# Side-chain changes in a nanobody against a Mytilus CARD protein

Target, from a Mytilus CARD domain-containing protein: MAETNKRIEKCLSFIKDNLTHVDSVVDKLIESDVIPMTERDSIVSKPLEREQIQSLLDVVTRKQKGDVFLAALVETKNEHVAVQIKSVKLSGEMETLGRSPTYSLTDRNVSIFITSH

Starting nanobody: QVQLQESGGGLVQPGGSLRLSCAASGFSGKIVAMGWFRQAPGKEREFVAASWLSSGYTNYADSVKGRFTISTDNAKNTVYLQMNSLNSGDTAVYYCAALEIRIGDGYIIYLNLYWGQGTQVTVSS

The predicted pose of the binder on its target:
């Protein structure tokens, strides 16, 4: 829960550069009671998509609803953004990359899927 | 159990072409990306290409851009790699990879990466 919100905060530029279908994402967040219906127009009426994304991220981070946001990304053809956020390493996380060759390579290889994006 | 079934490897002359395919089955979540990695003898496994199934987004390693084309059949959870203008640097075992997302209780997202057994591609005169 709290970890996802921190990961989102470390990916703001990536999210703003890569998120698509912003109106669909906003609608999913309305359906999940993250964004009030009364705020929909103020978000989607902004002239730049980056501004719309910033506005929805302000709501998500203020309410600490990062996990709901990731689920909305998966449901709106933004899986690559959801995976990037999930792959962010947080300060103090235990290193799991040495316990199994397959699992170590799995974490690194997921990052490689993303970094060439 | 998730299974990745690869095909299409073989021996080819320099400048030749091959088409690899890989189908995913047995998964319980959603396959969100499929791609290819390769490993030459004595080297680390390296990324080749990936396709994100719903978005259609693709990415390629610099060494294969313009020569390789990745494509998908989303209904079959199948990825293809068309390899053209092959050279000796492309000789390797090619591994299919598939990234699965599961959404658990409380909207917790789980990522799993699965690997095929590999198929040998050999470019020699």
């Amino acid at each position: 829960m709290a970890e996802t919100n921190k990961r989102i905060e470390k990916c703001l530029s990536f999210i703003k550069d890569n998120l698509t279908h912003v109106d669909s994402v906003v609608d999913k967040l309305i359906e999940s009671d993250v964004i009030p219906m009364t705020e929909r127009d103020s978000i989607v009426s902004k002239p730049l998509e980056r501004e719309q994304i910033q506005s929805l991220l302000d709501v998500v981070t203020r309410k600490q609803k990062g996990d709901v946001f990731l689920a909305a990304l998966v449901e709106t053809k933004n899986e690559h953004v959801a995976v990037q956020i999930k792959s962010v390493k947080l300060s103090g996380e235990m290193e799991t990359l040495g316990r199994s060759p397959t699992y170590s390579l799995t974490d690194r290889n997921v990052s490689i899927f993303i970094t060439s994006h | 159990q998730v299974q990745l079934q690869e095909s299409g490897g073989g021996l080819v002359q320099p400048g030749g072409s091959l088409r690899l395919s890989c189908a995913a089955s047995g998964f319980s979540g959603k396959i969100v990306a499929m791609g290819w990695f390769r490993q030459a003898p004595g080297k680390e496994r390296e990324f080749v290409a990936a396709s994100w199934l719903s978005s259609g987004y693709t990415n390629y390693a610099d060494s294969v851009k313009g020569r390789f084309t990745i494509s998908t059949d989303n209904a079959k959870n199948t990825v293809y790699l068309q390899m053209n203008s092959l050279n000796s640097g492309d000789t390797a075992v090619y591994y299919c990879a598939a990234l699965e997302i599961r959404i658990g209780d409380g909207y917790i997202i789980y990522l799993n990466l699965y690997w095929g057994q590999g198929t040998q591609v050999t470019v020699s005169s």

The site is largely helical. Target Val74, Val83 and Phe113 offer nonpolar surface, with charges at target Asp67, Glu79 and Lys86. All structures here are modelled, so every effect on binding is a prediction.

Numbering is sequential along each chain, and residues belong to the binder unless marked as the target's. Each mutant is made from, and compared with, the incumbent: the best design so far.

## 1. Tyr107Arg

Would Tyr107Arg make a stronger or weaker binder?

Prediction: Weaker. In CDR3, tyrosine rests against target Asp67, Val68 and Ala71. Arginine forms a salt bridge with that aspartate but loses the other contacts and approaches the like-charged target Lys86. The pose shifts, and the bridge apparently cannot cover these costs.

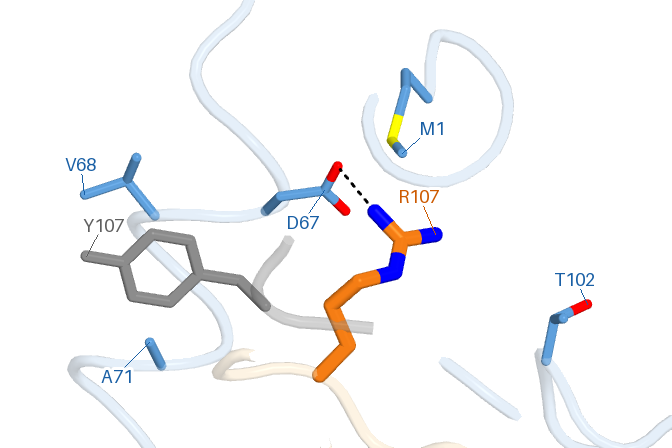
Tyr107Arg, old side chain gray and new orange, with target Asp67, Val68 and Ala71 in blue. The close-ups each come from a single predicted structure, whose polar contacts are dashed; the discussion ignores those that don't recur across predictions.

## 2. Gly35Met

Suppose Gly35Met were introduced. What would happen to binding?

Prediction: Probably little change. This CDR1 glycine only grazes target Phe113. Methionine reaches target Leu105, but the pose shifts and framework Phe37 and Phe47 lose their contacts, perhaps cancelling the gain.

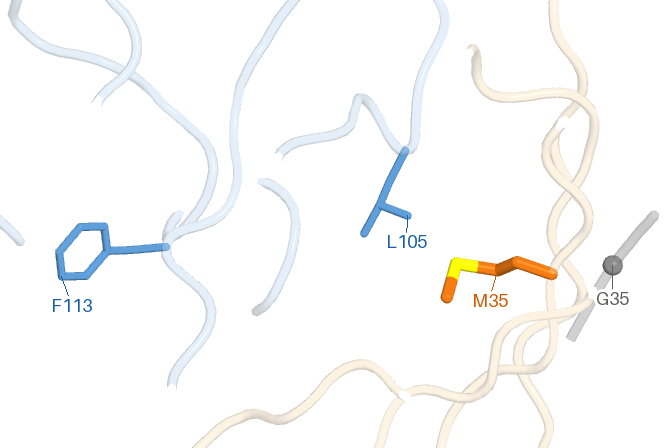
Gly35Met with target Leu105 and Phe113.

## 3. Ile109Glu

How would you describe the impact of Ile109Glu on binding?

Prediction: Negative, most likely. In CDR3, isoleucine touches target Leu70 and Lys86, and its backbone hydrogen-bonds to that lysine. Glutamate holds no lasting contact, suggesting that a nearby positive charge is not enough to accommodate an acid.

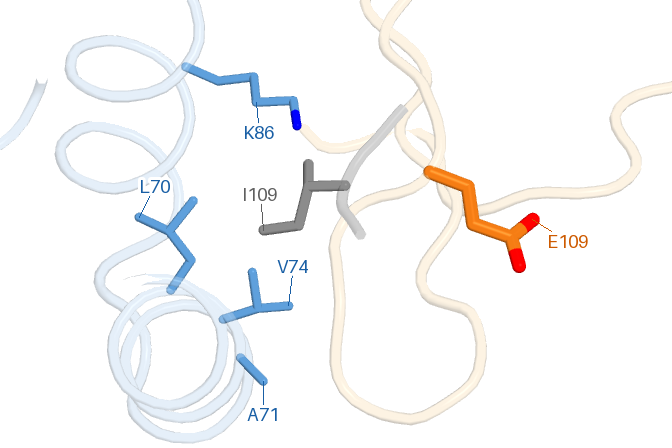
Ile109Glu with target Leu70 and Lys86.

## 4. Leu99Ser

Does the Leu99Ser mutant lose affinity?

Prediction: Yes, a great deal. This CDR3 leucine lies against target Val83. With small, polar serine, no reliable binding arrangement emerges, so the leucine plausibly fills an important hydrophobic space.

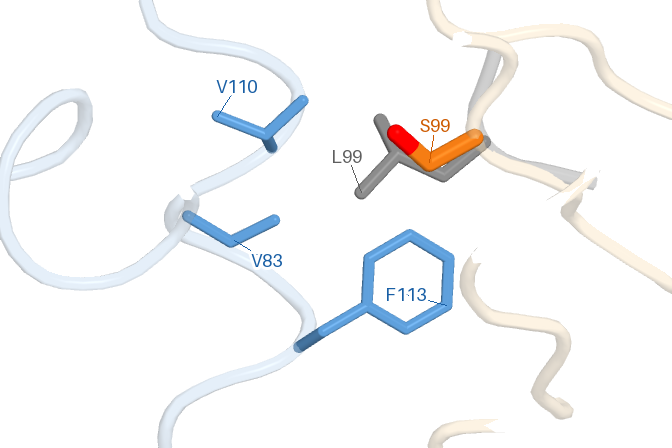
Leu99Ser with target Val83, Val110 and Phe113.

## 5. Val32Leu

Were the binder to carry Val32Leu, how would it fare?

Prediction: Likely worse than the incumbent. Both side chains touch target Glu79 from CDR1, but with leucine the pose shifts and Lys30 loses its salt bridge to that glutamate. The extra bulk may crowd this spot.

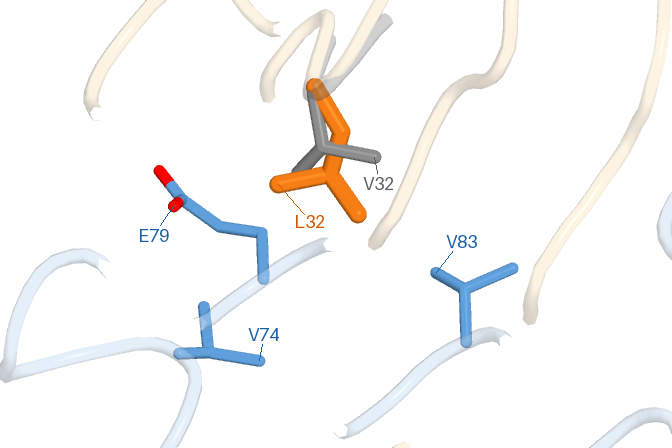
Val32Leu with target Val74, Glu79 and Val83.

## 6. Leu99Phe

Would you call Leu99Phe a stronger or weaker binder?

Prediction: Weaker. The ring keeps target Val83 and adds target Val110 and Phe113, yet Ile109 loses target Leu70 and its backbone hydrogen bond. Taken with the serine result, this suggests that position 99 needs a hydrophobic group of about leucine's size.

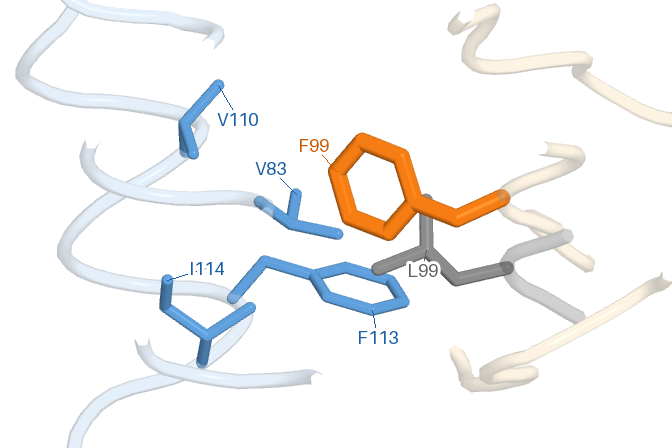
Leu99Phe with target Val83, Val110 and Phe113.

## 7. Tyr57Ser

What would happen to binding with Tyr57Ser?

Prediction: Probably very little. The CDR2 tyrosine leans on target His117, while serine finds no stable partner. That contact with the end of the target chain seems dispensable.

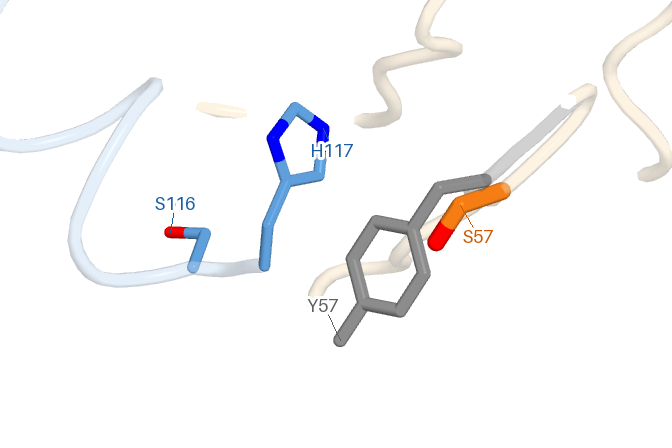
Tyr57Ser with target Ser116 and His117.

## 8. Ser55His

What impact does Ser55His have on binding?

Prediction: Negligible, most likely. This CDR2 serine skims target Lys77, Glu79 and His80. Histidine settles against target His80 and hydrogen-bonds to it, while Tyr57 loses target His117. The new bond may merely replace one with water.

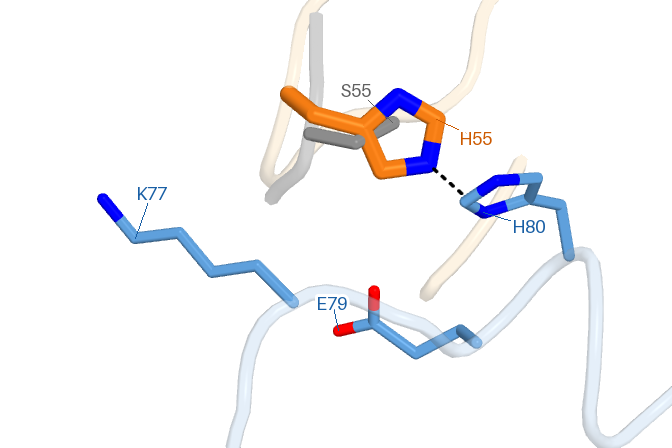
Ser55His with target Lys77, Glu79 and His80.

## 9. Ile101Leu

Does Ile101Leu cost affinity?

Prediction: No, affinity is about the same. Both isomers meet target Val74 from CDR3, and their matching size and hydrophobicity probably make them interchangeable.

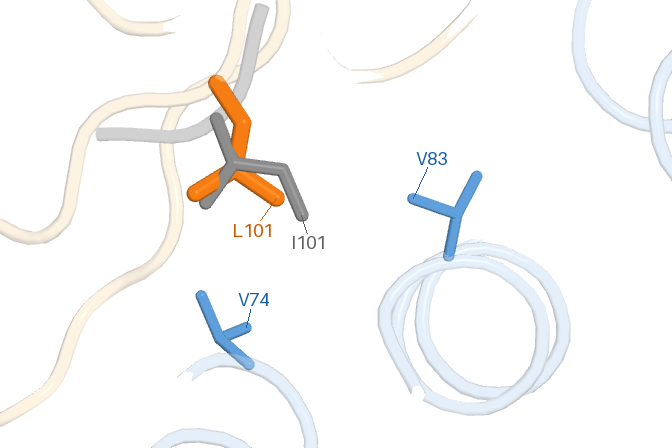
Ile101Leu with target Val74 and Val83.

## 10. Ile109Leu

How would Ile109Leu fare against the target?

Prediction: Likely on par with the incumbent. The pose shifts and leucine gives up isoleucine's contacts with target Leu70 and Lys86, though Ile108 takes over the former. Since those contacts can go, glutamate's penalty here may stem from its charge.

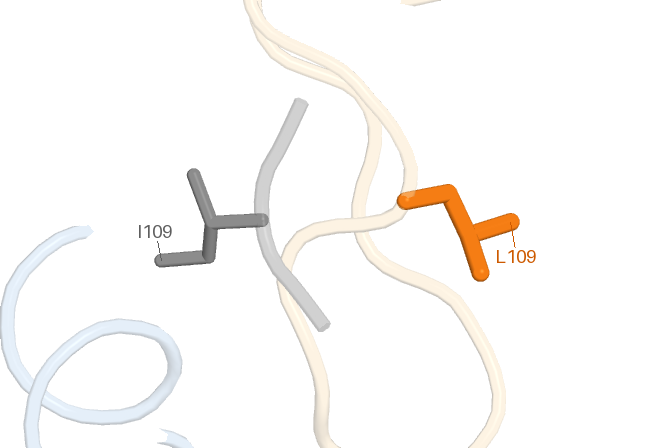
Ile109Leu, with the old binder laid onto the new pose and no target residue close enough to draw.

## 11. Val32Ala

If Val32Ala were made, would the binder be stronger or weaker?

Prediction: Stronger. Alanine still touches target Glu79. Phe37 gains target Ile112 and Ile103 gains target Glu75, although Ile109 loses its backbone hydrogen bond. Given the leucine result, less bulk here probably lets the binder seat better. This mutant becomes the incumbent, carrying Ala32 forward.

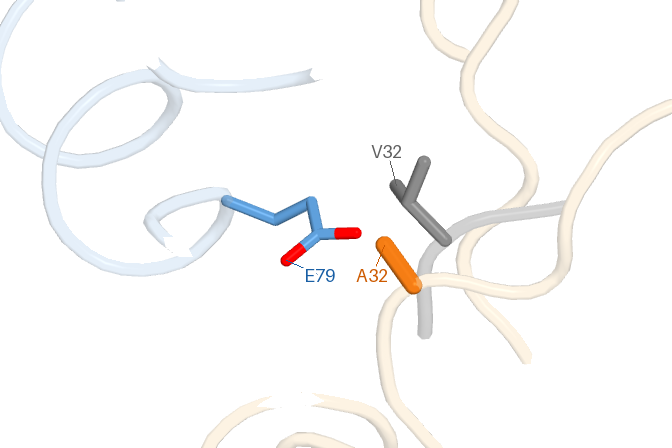
Val32Ala with target Glu79.

## 12. Ile101Tyr

Suppose Ile101Tyr were introduced. How would binding respond?

Prediction: It would probably weaken sharply. Tyrosine keeps target Val74 and extends to target Glu79. Lys30 loses both its salt bridge to that glutamate and its hydrogen bond to the target Val74 backbone, suggesting that the ring displaces it.

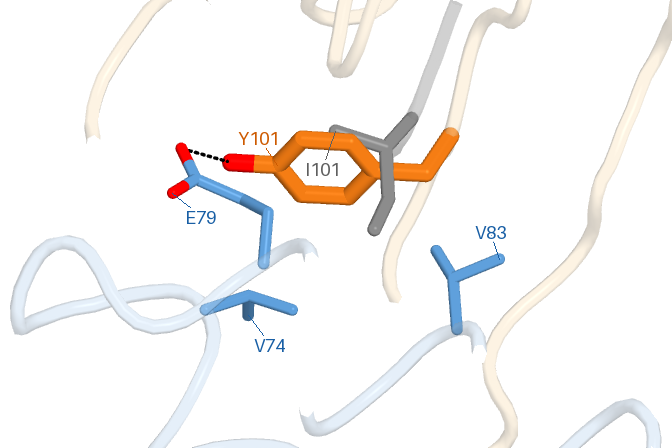
Ile101Tyr with target Val74, Glu79 and Val83.

## 13. Ile101Met

How would you describe the effect of Ile101Met on binding?

Prediction: Negative, most likely. Methionine also reaches beyond target Val74 to target Glu79, and Ile103 loses target Glu75. Across the changes at position 101, a compact, branched side chain appears to fit best.

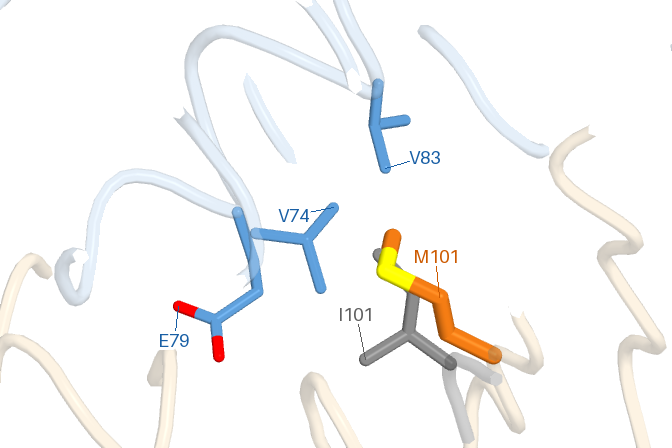
Ile101Met with target Val74, Glu79 and Val83.

## 14. Ile109Asp

Does the Ile109Asp mutant lose affinity?

Prediction: Yes, heavily. Aspartate abandons target Leu70 and Lys86, the pose shifts, and Lys30 and Ile103 lose contacts too. With leucine tolerated and both acids penalized, negative charge looks like the problem.

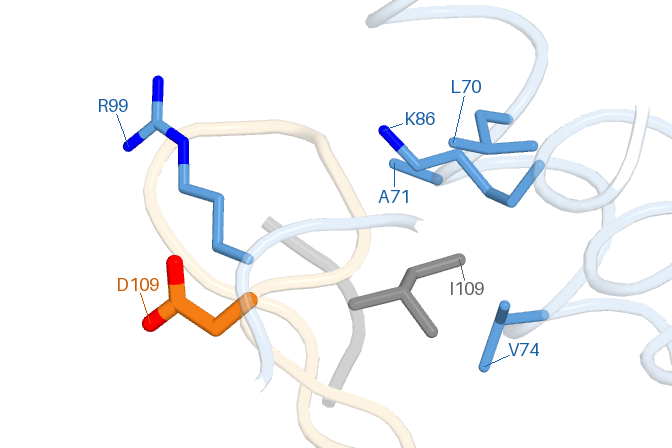
Ile109Asp with target Leu70, Ala71, Val74 and Lys86.

## 15. Leu113Tyr

Were the binder to carry Leu113Tyr, how would it compare?

Prediction: Likely level with the incumbent. This CDR3 leucine contacts target Asn109 and Phe113. Tyrosine keeps the phenylalanine and trades the asparagine for target Val110, so there seems to be room for a ring but no reward.

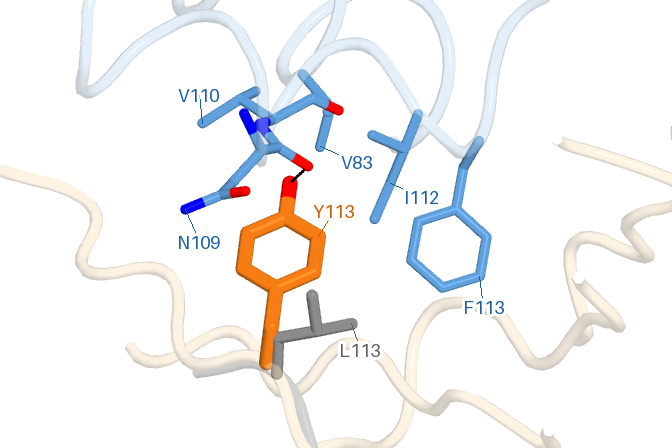
Leu113Tyr with target Asn109, Val110 and Phe113.

## 16. Asp105Gly

Would Asp105Gly give a stronger or weaker binder?

Prediction: Much weaker. Neither residue makes a lasting target contact, so direct interactions do not explain this. Nearby Ile103, Tyr107 and Ile109 each lose a contact, hinting that flexible glycine unsettles the CDR3 loop.

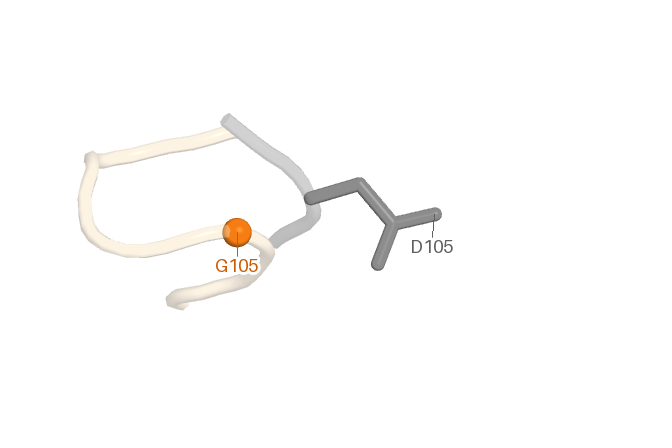
Asp105Gly, with no target residue close enough to draw.

## 17. Trp52Phe

Suppose Trp52Phe were introduced. What would happen to binding?

Prediction: It would likely improve. From CDR2, both rings contact target Glu79, His80, Val83, Phe113 and Ile114. The smaller ring may let its neighbors settle closer: Ser55 now hydrogen-bonds to target His80 and Tyr57 meets target Phe14, although Leu111 loses target Val83. This mutant becomes the incumbent, adding Phe52 to Ala32.

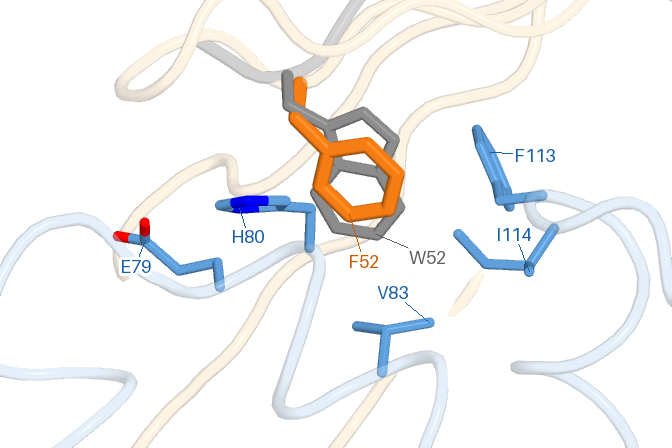
Trp52Phe with target Glu79, His80, Val83, Phe113 and Ile114.

## 18. Leu113Asn

What is the impact of Leu113Asn on binding?

Prediction: Negligible, most likely. Leucine here lies against target Asn109, Ile112 and Phe113, whereas asparagine only brushes the phenylalanine. With tyrosine also tolerated, this position appears to contribute little.

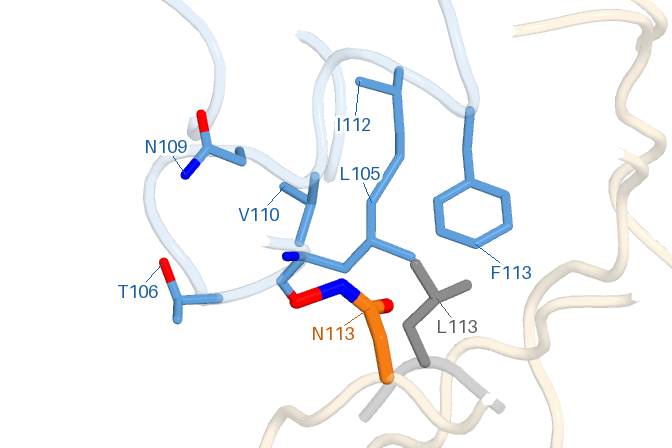
Leu113Asn with target Asn109, Ile112 and Phe113.

## The resulting design

The best design overall carries Val32Ala and Trp52Phe. It is predicted to bind far better than the starting nanobody, with a confidently modelled interface.

Final sequence: QVQLQESGGGLVQPGGSLRLSCAASGFSGKIAAMGWFRQAPGKEREFVAASFLSSGYTNYADSVKGRFTISTDNAKNTVYLQMNSLNSGDTAVYYCAALEIRIGDGYIIYLNLYWGQGTQVTVSS

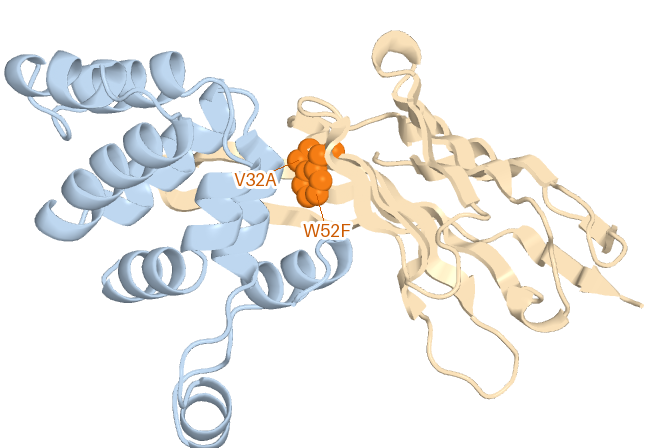
The final complex, target pale blue and binder pale orange, with the changed side chains at positions 32 and 52 as orange spheres.

## What this target wants

The predictions favor closely fitted hydrophobic side chains: phenylalanine at 52 among target His80, Val83, Phe113 and Ile114, leucine at 99 against target Val83, and isoleucine or leucine at 101 against target Val74. Near target Glu79, they favor a small residue at 32 and room for the Lys30 salt bridge.

Along CDR3, they favor keeping Tyr107 against target Asp67, Val68 and Ala71, an aliphatic residue at 109, and Asp105 despite its lack of contact. Positions 35, 55, 57 and 113 tolerate the changes tried.

The models argue against extra bulk at 32, 99 or 101, serine at 99, glycine at 105, arginine at 107 and acids at 109. Both predicted gains come from smaller side chains that keep their existing contacts.